# Designing a minibinder for a bacterial DUF6150 family protein

Target sequence: MAKIFVVDRDYKATVKIFAVDREYKADLLYFEVDRDYKAKGDTNWFYVDREYQASVKIFWVDREYKADIKVFKVDRDFKAKWNKSHAWINRLG

Starting binder: SARLRAVLAARIERDYRAETGEPAPDLARLLREAGSPKELFDAIQAFAVERGDGELLNIVMRQSARYRRLARTFSPAELERIFQ

Co-folded model of the target and the binder:
Amino acid sequence: MAKIFVVDRDYKATVKIFAVDREYKADLLYFEVDRDYKAKGDTNWFYVDREYQASVKIFWVDREYKADIKVFKVDRDFKAKWNKSHAWINRLG
Amino acid sequence: SARLRAVLAARIERDYRAETGEPAPDLARLLREAGSPKELFDAIQAFAVERGDGELLNIVMRQSARYRRLARTFSPAELERIFQ
Repeated sequence: MAKIFVVDRDYKATVKIFAVDREYKADLLYFEVDRDYKAKGDTNWFYVDREYQASVKIFWVDREYKADIKVFKVDRDFKAKWNKSHAWINRLG
Repeated sequence: SARLRAVLAARIERDYRAETGEPAPDLARLLREAGSPKELFDAIQAFAVERGDGELLNIVMRQSARYRRLARTFSPAELERIFQ
């Protein structure tokens, strides 16, 4: 279950992520859910506001080259998927 | 309420300055157009993505998560005080 805590400094993050502006540029297409029980797999993300609740700590970077994962937010859960093989598959949840 | 949305936007602007040392991007249009706290957070998130502004993304996603948790318990008036 991908429970996401957003840290305030990059060195605190388990994974650094960059938001791309097009689906085809992303490693991961993710869907945001509004309840923790809906955060199935590693492609449906639920944001938590306490570190102990999180499966992963993330930091949003401002340059693609700084990121471990390039991501794109989708508007439907059935669109959420990994676009390509990646070292982080199954490691966010 | 419009007052709660204004408080949330101001909190994000204040956090941005505290964390980056720079004035926040102007959020006034997004605030005017949003009809709910969720719409405001979604609009700021999209704005940050368009700009490539990772610092704004970090802030809005933390405050959105905090809002979602607290809104289960607290009234809009209480949330105004909490986020102020």

All structures and effects on binding here are computed, not measured: each verdict reflects how a structure prediction model judges the interface.

## Design 1: E19H

Problem: How does E19H, in the binder's first helix, compare with the start?

Solution: Computed binding goes up. Glu19 only grazes the target's Asp8, whereas histidine rests against Asp8 and Arg9 and hydrogen-bonds to Arg9. Removing a negative charge near Asp8 may also help. This design becomes the incumbent, the best so far.

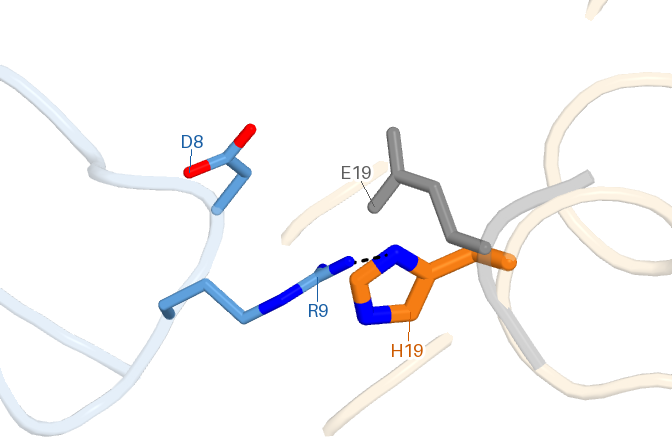
E19H beside target Asp8 and Arg9, with the old side chain gray, the new one orange and target residues blue. The close-ups each come from a single predicted structure, whose polar contacts are dashed; the discussion ignores those that don't recur across predictions.

## Design 2: M61K

Problem: What does M61K do in helix 4?

Solution: It ranks worse. Methionine lies against target Tyr47. Lysine keeps that contact, adds a hydrogen bond, touches Trp60 and forms a salt bridge with Glu32, but binder Gln45 loses its hydrogen bonds to Glu32 and Lys73. Burying a charge among aromatic rings may cost more than it returns. Met61 stays.

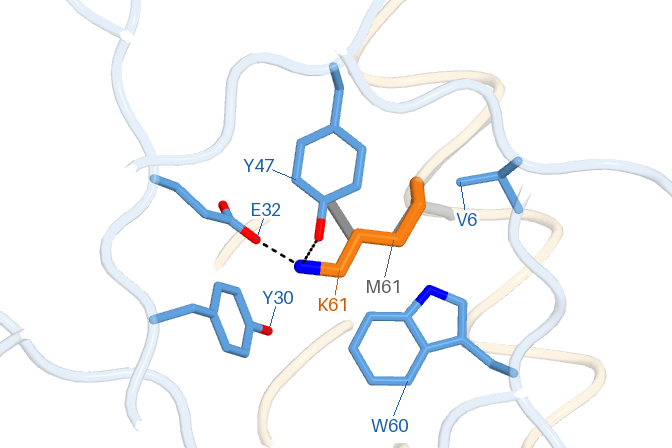
M61K among target Val6, Tyr30, Glu32, Tyr47 and Trp60.

## Design 3: R72Y

Problem: How does R72Y, late in helix 4, fare?

Solution: Predicted affinity is essentially unchanged. Tyrosine removes a like charge near target Arg35 but finds no lasting contact, and binder Arg66 slips off target Asp49. The incumbent stands.

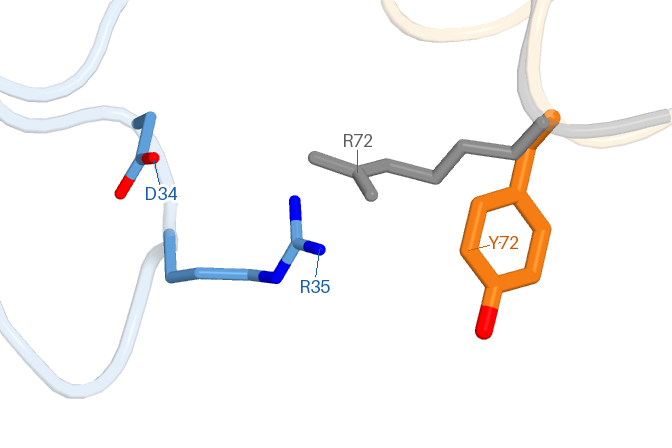
R72Y near target Asp34 and Arg35.

## Design 4: L57A and R68E

Problem: What follows from combining L57A and R68E in helix 4?

Solution: Computed binding drops sharply, and the binder cannot be placed reliably. In the incumbent, Leu57 leans on target Trp60 and Arg68 skims Tyr47. One swap removes hydrophobic bulk and the other reverses a charge, but this design cannot separate their effects. Neither is kept.

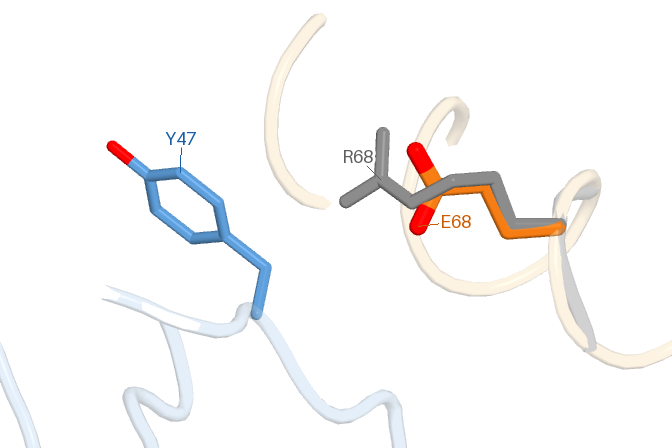
R68E near target Tyr47, with the variant laid onto the earlier pose.

## Design 5: L57F

Problem: How does the calculation treat L57F?

Solution: It is strongly disfavored. Leucine's contact with target Trp60 gives way to an uncertain binding arrangement. A rigid ring may be too bulky for this spot, so Leu57 stays.

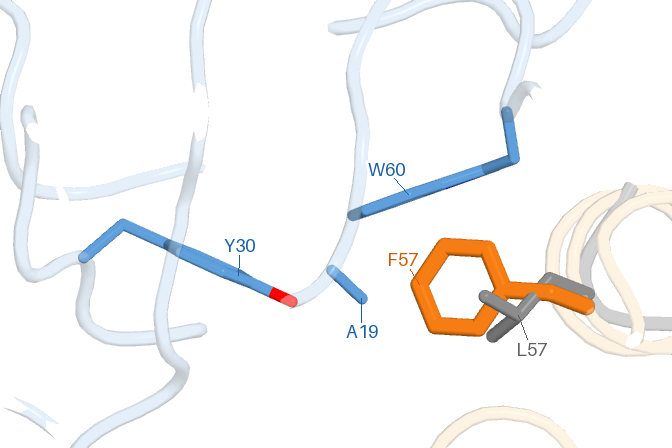
L57F near target Ala19, Tyr30 and Trp60, with the variant laid onto the earlier pose.

## Design 6: R68E

Problem: What does R68E do alone?

Solution: Predicted affinity decreases steeply. Arginine only brushes target Tyr47, but glutamate brings a negative charge near Glu32, and repulsion plausibly explains why the binder shifts. Despite new contacts with target Val7, Asp34 and Trp60, binder Gln45 loses its hydrogen bonds and Val49 leaves target Ala19. The swap is dropped.

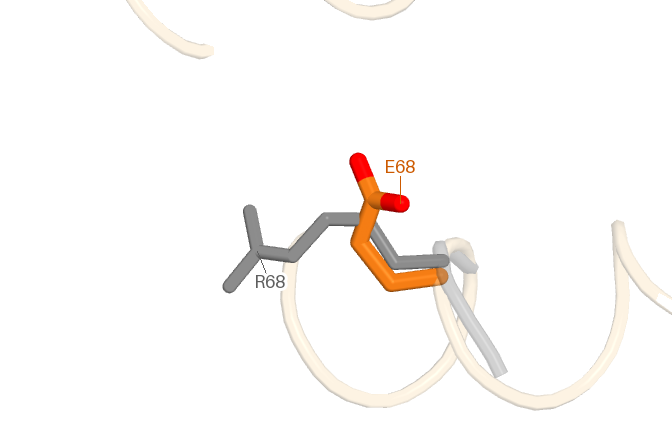
R68E, with the old binder laid onto the new pose and no target residue close enough to draw.

## Design 7: R69L

Problem: Where does R69L, in helix 4, rank?

Solution: It ranks far worse. Leucine still touches target Asp49 but cannot form arginine's salt bridge, and binder Ala65 and Arg66 also lose Asp49. That charge pair seems to outweigh any repulsion from target Arg50. Arg69 stays.

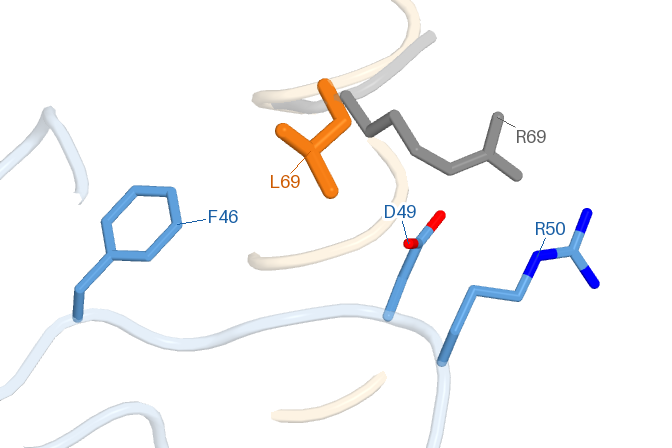
R69L beside target Phe46, Asp49 and Arg50.

## Design 8: R62W

Problem: What is the effect of R62W, midway along helix 4?

Solution: It is expected to reduce affinity greatly. Arginine lies along target Val6 and hydrogen-bonds to its backbone, while with tryptophan no dependable pose emerges. The broad ring probably cannot mimic a slender, flexible donor at this strand. Arg62 stays.

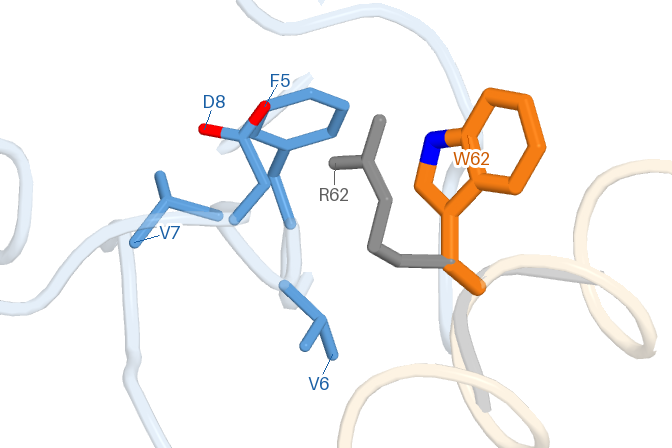
R62W by target Phe5, Val6, Val7 and Asp8, with the variant laid onto the earlier pose.

## Design 9: E55F and R62W

Problem: What happens when E55F, early in helix 4, joins R62W?

Solution: Computed binding again falls a long way, with the pose uncertain. Glu55 hardly reaches target Phe59, and offering a ring there does not offset the tryptophan swap. The effect of E55F alone remains unknown, and both are discarded.

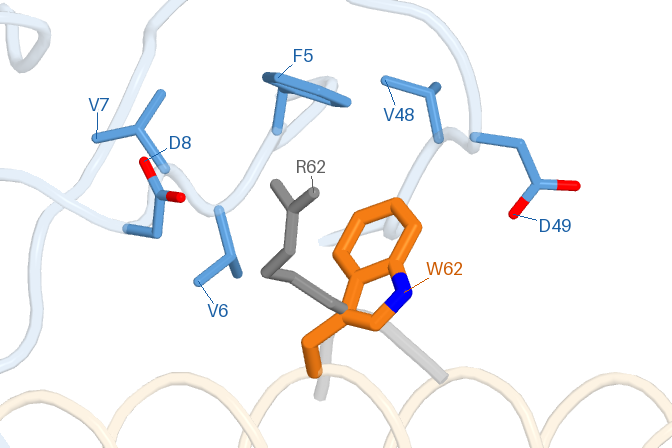
R62W near target residues Phe5 to Asp8, Val48 and Asp49.

## Design 10: G52E and L57M

Problem: How do G52E, in the loop before helix 4, and L57M fare together?

Solution: The calculation favors the pair. Gly52 scarcely meets target Asp62, whereas glutamate settles against Phe18. Methionine keeps leucine's contact with Trp60, perhaps fitting more flexibly. Binder Arg68 gains a salt bridge with target Glu32, and Gln45 trades Glu32 and Lys73 for a hydrogen bond to Tyr30. Neither swap can be credited alone, and both enter the new incumbent.

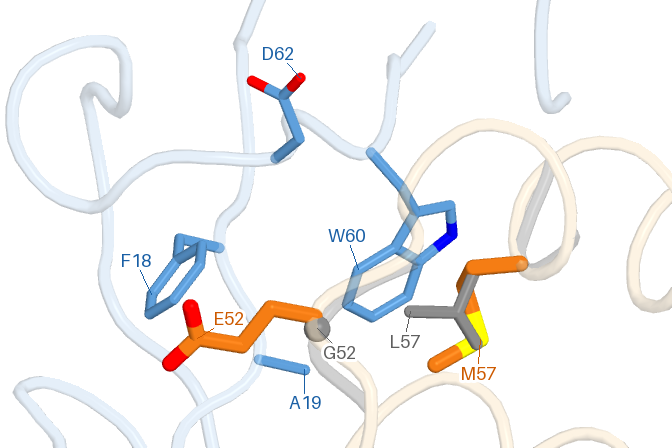
L57M and G52E with target Phe18, Ala19, Trp60 and Asp62.

## Design 11: G54K and R72Y

Problem: What comes of G54K and R72Y, both in helix 4?

Solution: Predicted affinity decreases. Lysine presses against target Val61 and Asp62, which glycine only grazes. Tyrosine retains Arg72's hydrogen bond to the target's Asp34 backbone and adds one to Arg35. However, binder Glu52 leaves target Phe18, and Gln45 switches from Tyr30 to Lys73. Since R72Y was neutral earlier, crowding at position 54 is the likelier cause. Neither swap is kept.

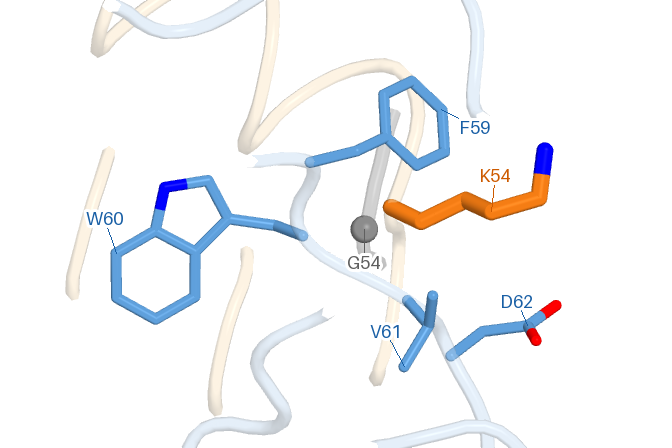
G54K beside target Phe59, Trp60, Val61 and Asp62.

## Design 12: M57I

Problem: How does M57I compare with the incumbent?

Solution: It ranks worse. Both residues touch target Trp60, but with isoleucine binder Arg68 loses its salt bridge to Glu32, even as Gln45 regains Glu32 and Lys73. Branching next to the backbone may seat the helix differently. Met57 stays.

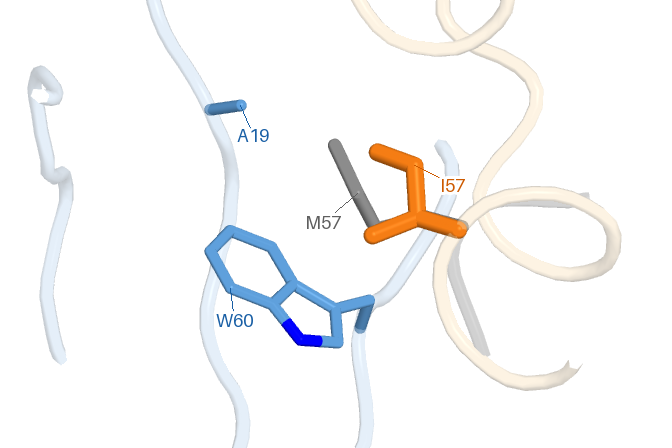
M57I beside target Ala19 and Trp60.

## Design 13: Q45D

Problem: What does Q45D do in helix 3?

Solution: Computed binding holds about level. Glutamine's hydrogen bond to target Tyr30 is replaced by a salt bridge with Lys73 and a like charge near Glu32. These effects may cancel, and Gln45 stays.

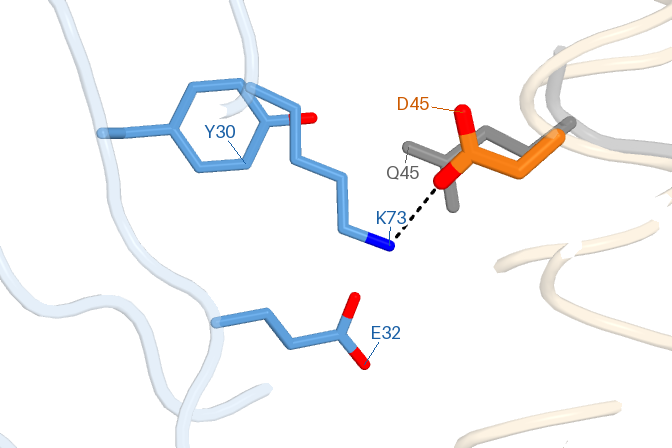
Q45D among target Tyr30, Glu32 and Lys73.

## Design 14: I44S and E55R

Problem: How are I44S in helix 3 and E55R in helix 4 judged?

Solution: They are strongly disfavored. Neither isoleucine nor serine at 44 holds a target contact, and Arg55 loses glutamate's faint touch on target Phe59. Farther off, binder Arg66 leaves target Asp49 and Arg68 loses its Glu32 salt bridge. Contacts at the swapped sites do not explain the drop, though serine might loosen the binder's core. The incumbent stands.

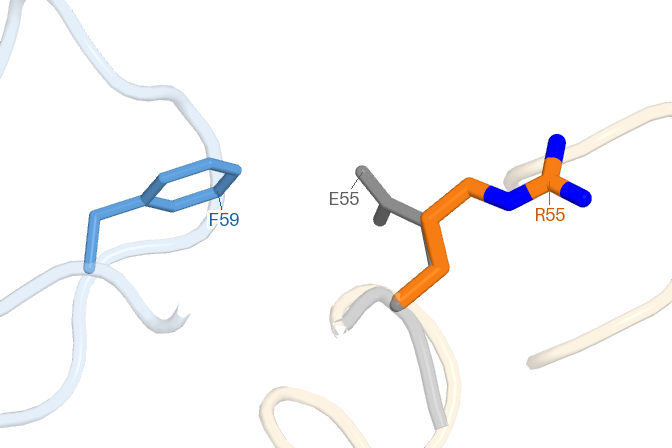
E55R near target Phe59.

## Design 15: R68K and R72E

Problem: Where do R68K and R72E rank together?

Solution: They roughly tie with the incumbent. Lysine preserves the salt bridge with target Glu32 but not the hydrogen bond to Tyr47's backbone, suggesting that charge matters most here. Glu72 gives up the Asp34 backbone bond along with the like charge near Arg35, and binder Arg66 loses Asp49. Neither swap is adopted.

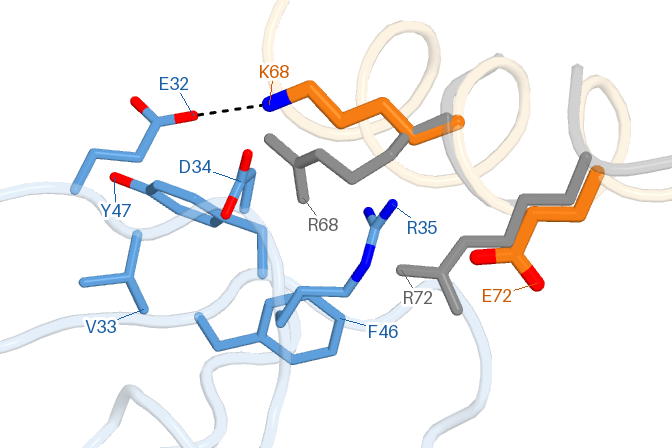
R68K and R72E with target residues Glu32 to Arg35, Phe46 and Tyr47.

## Design 16: H19R and E55R

Problem: What results from H19R with E55R?

Solution: Predicted affinity hardly moves. Like histidine, Arg19 hydrogen-bonds to the target's Asp8 backbone, but it meets Arg9 as a like charge, without the hydrogen bond. Arg55 finds no stable partner, and binder Gln45 loses target Tyr30. Tolerance of E55R here points to I44S as the likelier liability in design 14. The incumbent stays.

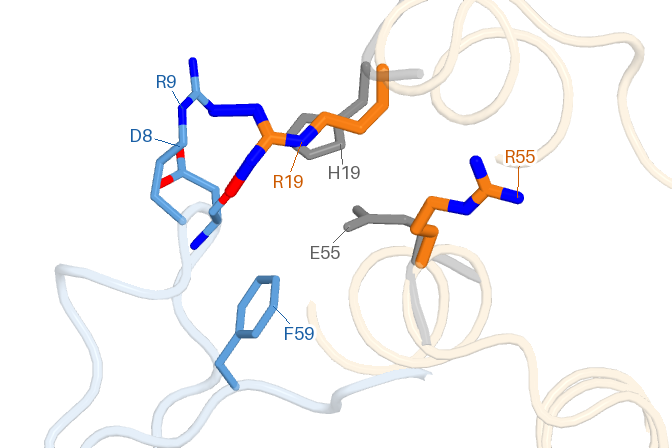
H19R and E55R with target Asp8, Arg9 and Phe59.

## What the target wants

Design 10 is the best overall. It carries E19H, G52E and L57M, has a confidently predicted interface and ranks far better than the start.

Final binder: SARLRAVLAARIERDYRAHTGEPAPDLARLLREAGSPKELFDAIQAFAVEREDGELMNIVMRQSARYRRLARTFSPAELERIFQ

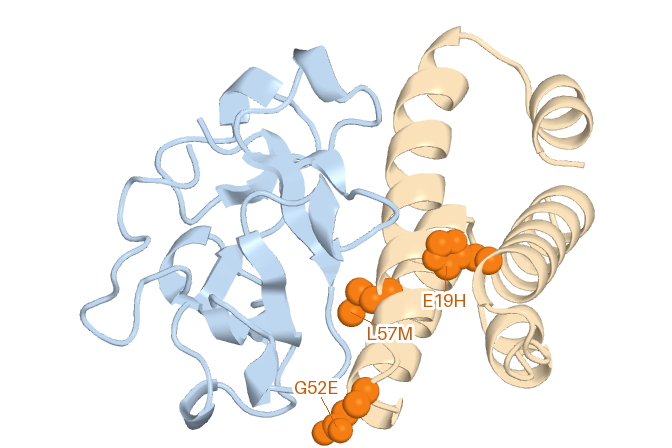
The final complex, with the target pale blue, the binder pale orange and side chains that differ from the start as orange spheres.

Helix 4 carries most of the interface. The predictions favor methionine or leucine at binder position 57, against target Trp60, and methionine at 61, against Tyr47. Binder Asn58 and Ala65, never varied, complete this patch. Around it, the calculation favors Arg62 at the target's Val6 backbone, a positive charge at 68 for Glu32, and Arg69 for Asp49.

At the edges, the predictions favor histidine at binder position 19, beside target Asp8 and Arg9, and Glu52 against Phe18, though Glu52 was only tested alongside Met57. Positions 45 and 72 appear tolerant.

The predictions argue against phenylalanine or isoleucine at 57, lysine at 61, tryptophan at 62, glutamate at 68 and leucine at 69. More tentatively, they favor keeping Gly54 small and Ile44 hydrophobic.